Target, a DUF1877 family protein from Streptomyces: MGEDWQEVNVLLTGEEFPRRGPGALPVLGGDHIASMGSPIDVMLWLGKAEVAEALAFLESTDFQEALRAHQSDMGHLLQVRGEAYLSRLEQLKRFYGLAAQEGQAVVKRVYGHY

Starting antibody Fv: VH: QVQLVQSGAEVKKPGSSVKVSCKASGGTLISLLISWVRQAPGQGLEWMGWILEFLRTINYAQKFQGRVIITADESSNTAYMELNSLKSEDTAVYYCAKLSTFDKTPSGWKKSRPLHIWGQGTMVTVSS VL: DIVLTQTPLSLPVSLGDQASISCRSSQSLLSSDGNTYLHWYLQKPGQSPKLLIYKVSNRFSGVPDRFSGSGSGTDFTLKISRVEAEDLGVYFCSQFLTLDTITFGAGTKLELK

Folding the sequences together gives this model.
Amino acid sequence: MGEDWQEVNVLLTGEEFPRRGPGALPVLGGDHIASMGSPIDVMLWLGKAEVAEALAFLESTDFQEALRAHQSDMGHLLQVRGEAYLSRLEQLKRFYGLAAQEGQAVVKRVYGHY
Amino acid sequence: QVQLVQSGAEVKKPGSSVKVSCKASGGTLISLLISWVRQAPGQGLEWMGWILEFLRTINYAQKFQGRVIITADESSNTAYMELNSLKSEDTAVYYCAKLSTFDKTPSGWKKSRPLHIWGQGTMVTVSS
Amino acid sequence: DIVLTQTPLSLPVSLGDQASISCRSSQSLLSSDGNTYLHWYLQKPGQSPKLLIYKVSNRFSGVPDRFSGSGSGTDFTLKISRVEAEDLGVYFCSQFLTLDTITFGAGTKLELK
Repeated sequence: MGEDWQEVNVLLTGEEFPRRGPGALPVLGGDHIASMGSPIDVMLWLGKAEVAEALAFLESTDFQEALRAHQSDMGHLLQVRGEAYLSRLEQLKRFYGLAAQEGQAVVKRVYGHY
Repeated sequence: QVQLVQSGAEVKKPGSSVKVSCKASGGTLISLLISWVRQAPGQGLEWMGWILEFLRTINYAQKFQGRVIITADESSNTAYMELNSLKSEDTAVYYCAKLSTFDKTPSGWKKSRPLHIWGQGTMVTVSS
Repeated sequence: DIVLTQTPLSLPVSLGDQASISCRSSQSLLSSDGNTYLHWYLQKPGQSPKLLIYKVSNRFSGVPDRFSGSGSGTDFTLKISRVEAEDLGVYFCSQFLTLDTITFGAGTKLELK
């Protein structure tokens, strides 16, 4: 599985490590639960309100436009993996959509290869 | 551009501890993957550990496990490396360095894994 | 730990010579993402190491094109096509495959005859 979360965060927010705003929630947002031994392998928890906020951000984001906006600084990556990034973005939206529909908090694992 | 500035040289006795600081400017320290590397006189480089405070992840090289503590302080934008139970073999220059994982460059976003920004080094001398 | 073995440990040269430095890894440095995480640094006396080449063959910003890197799997080479005085110092290879265990070669001192 690709470690596309860095690219996804840049597409969503313009940053690898977004600190603030609703765009900071979908990938790296939430309360730290556990570290899994590598720099980027962590378990995070979001409550119901944060789940709803993450979903609202994803629903208000035009993923195709996000890719277009990043042609100049990510064009080489988008040329090779653009469809994978879109698929990952839709997976995130579906993940938060299902959790919000059920009124659930979420636990997520973010894992990246260096 | 990010810069890393380290604390000054120290002379220590065996059995004591040292705490070396690494202050970042031009960037937010907690969002940097900071590695600590040492070099004994005339010797090669030896990795000690890293910290990524944004994700609260820390790892130590097995050789130093139990003797080294790496921390970061957001308010001072500074990382620290503390080495306990010092021995003469710990005499070395200690470096902090930023490991680059996914950086925006003038030519676009790049995945790499080099230690490309280094502090100036801190000489720690352990002598009886 | 992944052991990096550099040869030679000392490389005397005349200015203008071609120089070649070898780094051999105890295991493959090819990651599942298709990248090979082998890097080269130059350390001049009294200075911090400086990045020259990352991921085998990519020259870092500002590094002259007389430096080139090559190799795959476990065997890697740094070449300098025409050595200049500013190139003297100690060259290290380094591997950052998993970041669980970051290791360096012992170094190769490039020095005048």

The site spans a helical patch (Gln6, Glu7, Val10, Asp73, Met74, Leu77), a loop around Phe17, strands bearing His32, Val42 and Leu44, a loop around Pro39, and the terminal Tyr114. Binder residues are marked VH or VL and numbered sequentially along each chain; unmarked residues are the target's. Every structure and outcome here reflects a computational prediction, not an experiment.

Problem: With VH T101S, VH W109R and VL L99I, is the starting binder less sticky?

Solution: Yes, it is predicted to be far less sticky, with no reliable pose. In the starting design, VH Trp109 (CDR-H3) lies against Val10 and Met74 and hydrogen-bonds to Asp73. Arginine could pair with Asp73 but probably cannot replace that broad ring. VH Thr101 and VL Leu99 both touch Tyr114, so their replacements may contribute.

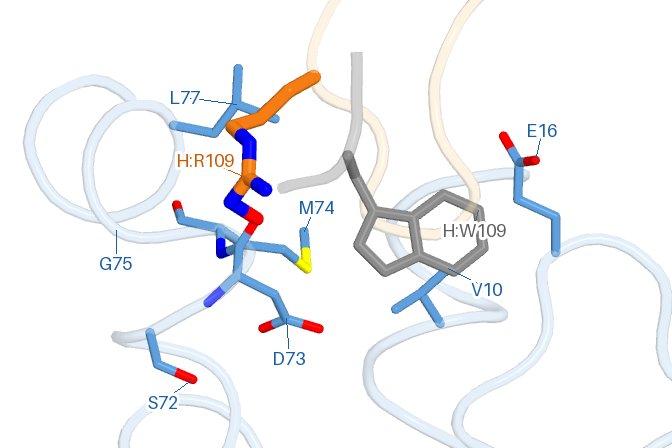
VH W109R near Val10, Asp73 and Met74, with the old side chain gray, the new one orange and target residues blue. Each close-up shows one of several predicted models, with close polar atoms joined by dashes; the text counts only contacts that most of the models share.

Problem: Do VH T28I, F54L and F102L, with VL Y37S, reduce affinity?

Solution: Yes, predicted affinity drops sharply, and no dependable pose emerges. Three aromatic rings go at once: VH Phe54 against Phe17, Pro18, Arg19 and Leu28; VH Phe102 against Gln6, Glu7, Val10 and Leu77; and VL Tyr37 against Tyr114. Smaller side chains plausibly leave these surfaces poorly covered.

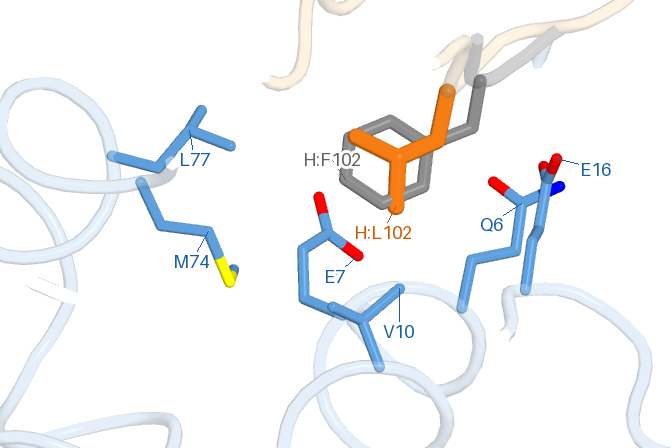
VH F102L beside Gln6, Glu7, Val10 and Leu77.

Problem: Do VH R56A, T57V and T101L, with VL T98R, favour binding or disfavour it?

Solution: Neither, the prediction suggests, so the starting design remains the current lead. VH Thr57 and Thr101 give up hydrogen bonds to the Pro39 backbone and Glu16, and their nonpolar replacements only graze the target. VH Ala56 still meets His32, and VL Arg98 brushes Tyr114. A new bond from the VH Phe102 backbone to Glu16 may offset the losses.

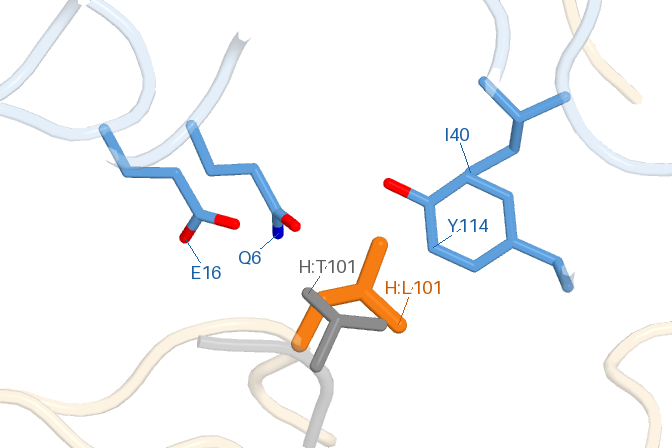
VH T101L among Gln6, Glu16, Ile40 and Tyr114.

Problem: Are VH W50N, T57F and K111Y, with VL D33R, worth making?

Solution: Probably not; binding is predicted to fall steeply, and the pose becomes uncertain. VH Trp50 and Thr57 normally rest on Pro39, while VH Lys111 forms a salt bridge with Glu7. Asparagine offers proline little surface and tyrosine lacks lysine's charge, so several losses may add up.

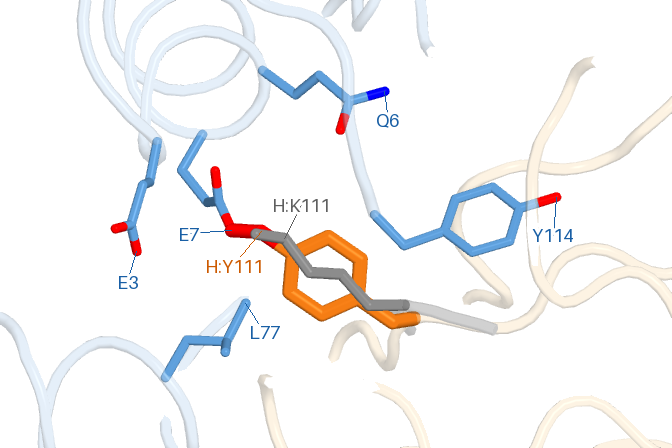
VH K111Y near Gln6 and Glu7.

Problem: Would you regret ordering VH F54Y, T101V and G108S?

Solution: Probably; modelled binding is much worse, with no trustworthy pose. The variant adds a hydroxyl to the ring beside Phe17, removes the one bonding to Glu16, and enlarges VH Gly108, which skims Asp73. Glycine may permit a CDR-H3 bend that serine resists, but this variant cannot separate the causes.

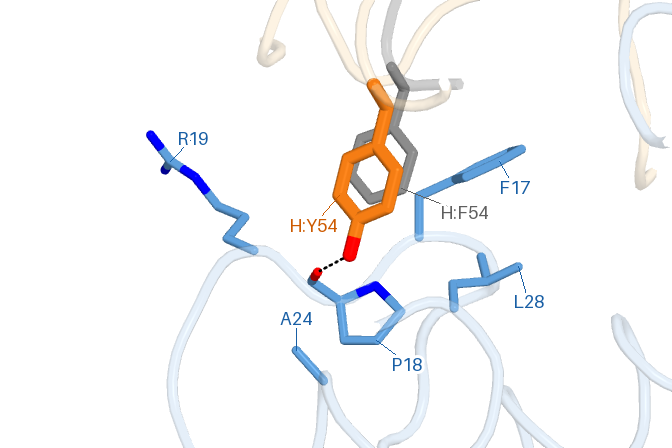
VH F54Y beside Phe17, Pro18, Arg19 and Leu28.

Problem: With VH L55F, VH T101V and VL L97I, does the binder become less sticky?

Solution: No, it is predicted to be stickier, and becomes the current lead. VH Leu55 (CDR-H2) touches Ile40 and Val42; phenylalanine reaches Val42 and Leu44, though the backbone bond to His32 goes. VH Val101 packs against Ile40 and bonds to Glu16 through its backbone, while VL Ile97 grazes Tyr114. Better coverage of nonpolar residues may explain the gain. Evidently VH T101V can be tolerated.

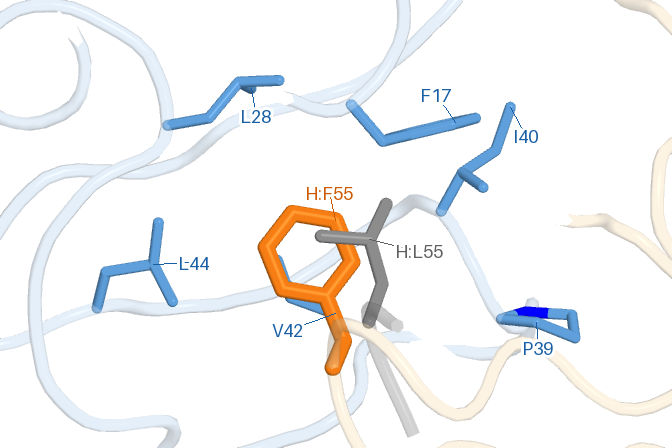
VH L55F near Ile40, Val42 and Leu44.

Problem: Does VH F102Y, with VL Y37R and L99I, reduce affinity?

Solution: Yes, the expected loss is large, and no convincing pose is found. A hydroxyl on VH Phe102 may fit badly near Val10 and Leu77. Alternatively, the trouble may lie at Tyr114, which loses the neighbouring VL Tyr37 ring and meets a differently branched residue in place of VL Leu99.

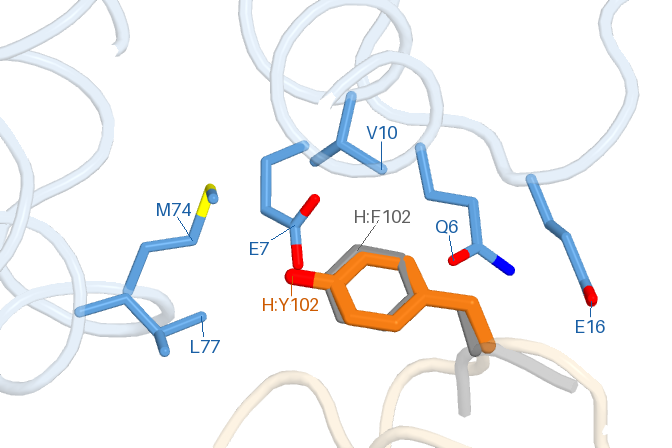
VH F102Y beside Gln6, Glu7, Val10 and Leu77.

Problem: Do VH K98N, VH K111Y and VL Y37L favour binding?

Solution: They strongly disfavour it in the prediction, leaving the pose unresolved. Two positive charges vanish beside an acidic surface: VH Lys111 pairs with Glu7, and VH Lys98 lightly touches Glu16. VL Tyr37 is also replaced again, so charge and packing on Tyr114 both remain candidate explanations.

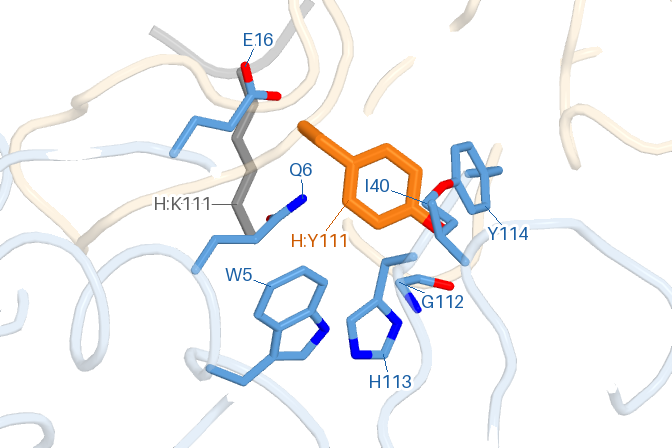
VH K111Y laid onto the current lead's pose, near Gln6, Glu16 and Tyr114.

Problem: Is it worth trying VH S31D, F55L and W109F?

Solution: Probably not; a large fall in binding is predicted, without a credible pose. VH Trp109 spans Val10, Glu15, Glu16 and Met74 and bonds to Asp73; phenylalanine is smaller and lacks its ring NH. Aspartate cannot donate the hydrogen bond that VH Ser31 offers the Phe17 backbone. VH F55L also removes the ring reaching Leu44.

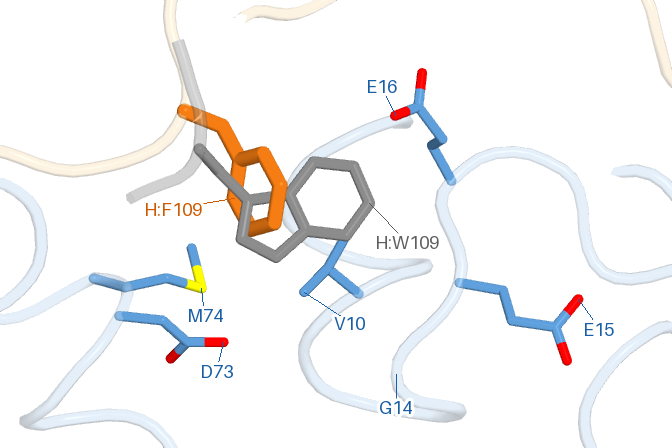
VH W109F near Val10, Glu16, Asp73 and Met74.

Problem: Is VH F54Y, with VL S32A and I97T, an order you would regret?

Solution: No, predicted binding improves, and this becomes the current lead. VH Tyr54 keeps the packing on Phe17, Pro18 and Leu28 and adds hydrogen bonds to the Pro18 backbone and, through its own backbone, Arg20. VL Ala32 settles against Tyr114, while VL Thr97 makes no lasting contact. With VH F54Y and T101V both accommodated, suspicion for their earlier joint failure shifts to VH G108S, although the backgrounds differ.

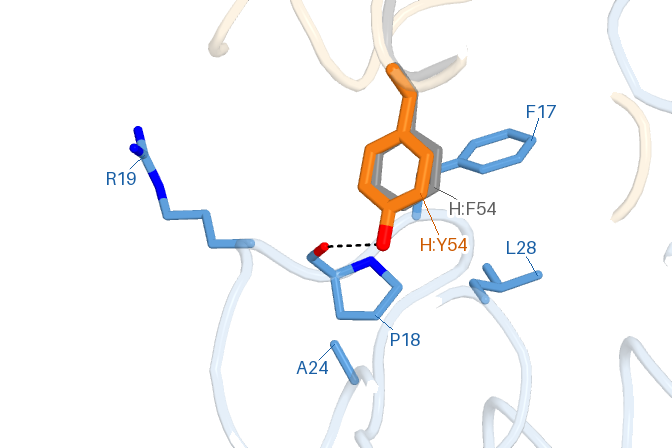
VH F54Y beside Phe17, Pro18 and Leu28.

Problem: Do VH L33R, G108A and K110R make the binder less sticky?

Solution: Yes, much less so by prediction, and no firm pose remains. VH Leu33 (CDR-H1) sits against Phe17 and Ile40, an unpromising place for a charge. VH Gly108 and Lys110 only skim His76, but a second setback involving that glycine hints that the loop needs its flexibility.

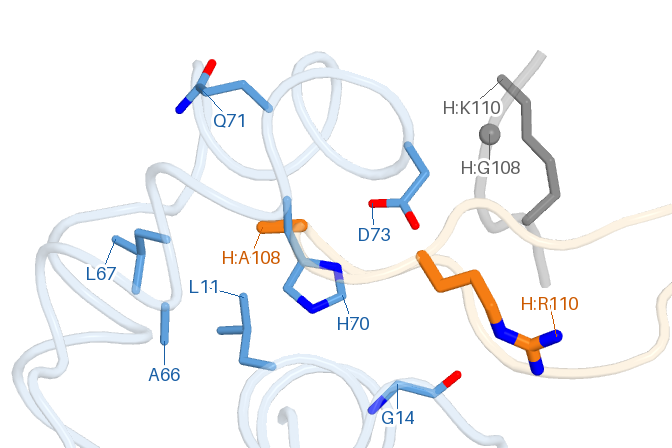
VH G108A and K110R laid onto the current lead's pose, near His70, Gln71 and Asp73.

Problem: Do VH S31N and K104R, with VL S31G and A32E, reduce affinity?

Solution: Yes, computed affinity falls greatly, though a pose is still found. VH Asn31 touches Phe17 without serine's hydrogen bond. VH Arg104 pairs with Glu16, abandoning lysine's salt bridge to Asp73, which suggests that conserving charge need not conserve the partner. VL Glu32 loses alanine's contact with Tyr114, and VL Gly31, like the serine before it, stays clear.

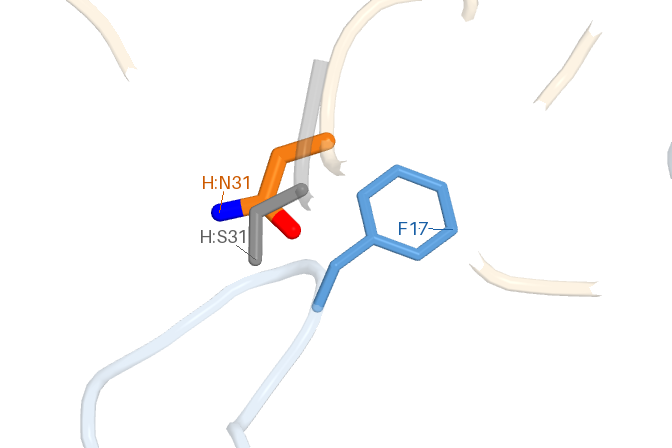
VH S31N beside Phe17.

Problem: Do VH S31A, K110R and R113K favour binding or disfavour it?

Solution: They are predicted to disfavour it. VH Arg110 gains packing and a hydrogen bond with His76, but VH Ala31 has no hydroxyl for the Phe17 backbone, and VH Lys113 loses arginine's faint contact with His113. The missing serine bond is a plausible cause, consistent with the aspartate and asparagine variants.

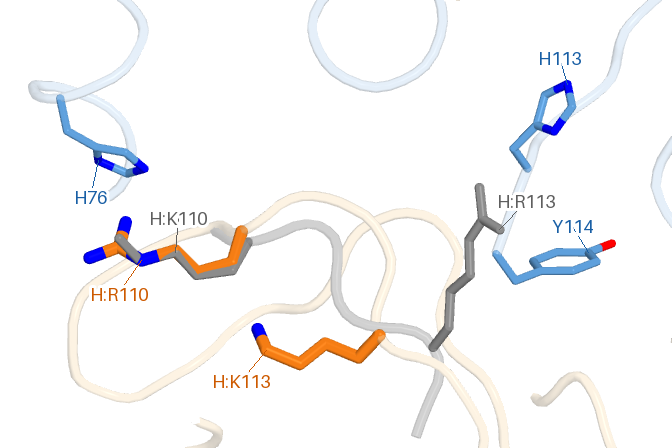
VH K110R and R113K with His76, His113 and Tyr114.

Problem: Are VH L52V and N59A, with VL D33H and L99N, worthwhile?

Solution: Probably not; weaker binding is expected. Shortening VH Leu52 trades Phe17 for Pro39, which VH Ala59 continues to touch. VL Leu99 (CDR-L3) packs against Ile40 and Gly112, whereas polar asparagine only brushes Gly37. VL His33 gains contact with His113, apparently too little to repay the lost nonpolar packing.

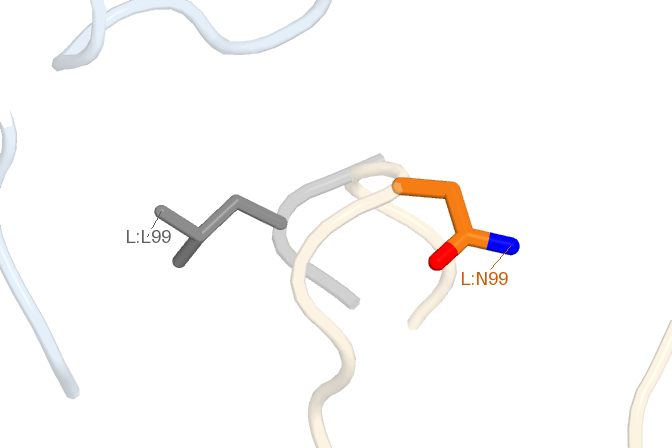
VL L99N, with the old binder laid onto the new pose and no target residue close enough to draw.

Problem: Would you regret ordering VH L33F, T57I and S107E, with VL L99F?

Solution: No, modelled binding improves, making this the current lead. VL Phe99 covers Ser38, Pro39, Ile40 and Tyr114, while VH Phe33 meets Pro39 in place of leucine's Phe17 and Ile40. VH Ile57 forfeits threonine's bond to the Pro39 backbone, and VH Glu107 stays peripheral. VH Phe55 gains packing and a backbone bond with His32. Aromatic coverage around Pro39 seems a likely benefit, though no substitution is tested alone.

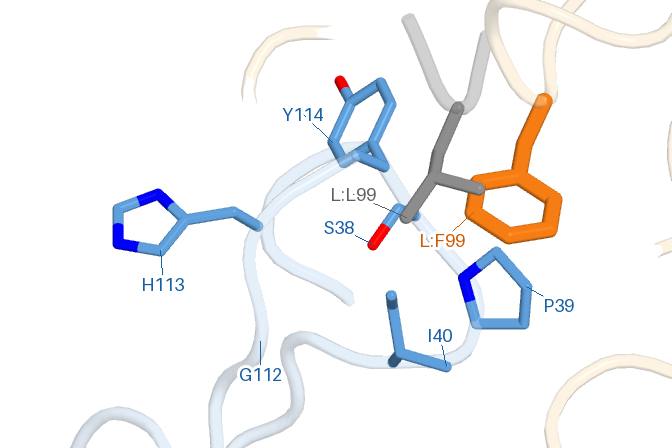
VL L99F against Ser38, Pro39, Ile40 and Tyr114.

This last variant is the best overall, with a confidently modelled interface and far better predicted binding than the start. It carries VH L33F, F54Y, L55F, T57I, T101V and S107E, and VL S32A, L97T and L99F.

Final sequence: VH: QVQLVQSGAEVKKPGSSVKVSCKASGGTLISLFISWVRQAPGQGLEWMGWILEYFRIINYAQKFQGRVIITADESSNTAYMELNSLKSEDTAVYYCAKLSVFDKTPEGWKKSRPLHIWGQGTMVTVSS VL: DIVLTQTPLSLPVSLGDQASISCRSSQSLLSADGNTYLHWYLQKPGQSPKLLIYKVSNRFSGVPDRFSGSGSGTDFTLKISRVEAEDLGVYFCSQFTTFDTITFGAGTKLELK

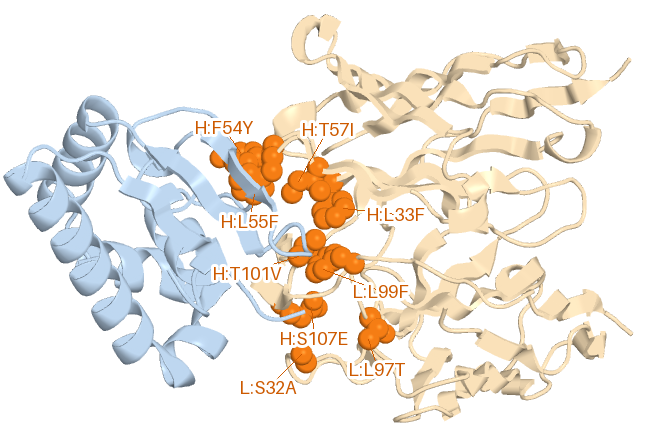
The final complex, with the target pale blue, the binder pale orange and side chains that differ from the start as orange spheres.

The predictions favour aromatic side chains across this site. VH Phe102 and Trp109 cover the helical patch, VH Tyr54 meets the Phe17 loop alongside VH Leu52, and VH Phe55 covers the strands. VH Phe33, VH Trp50 and VL Phe99 gather around Pro39, with the last also reaching Tyr114. Among polar contacts, the predictions favour a small hydrogen-bond donor, VH Ser31, for the Phe17 backbone, and VH Lys104 and Lys111 for Asp73 and Glu7.

They argue against shrinking the aromatic anchors, placing charged or polar groups on nonpolar patches, removing those lysines, or replacing VH Gly108 or VL Tyr37. VH positions 57 and 101 appear to tolerate aliphatic side chains. Because substitutions always come in groups, each single-position preference remains an inference.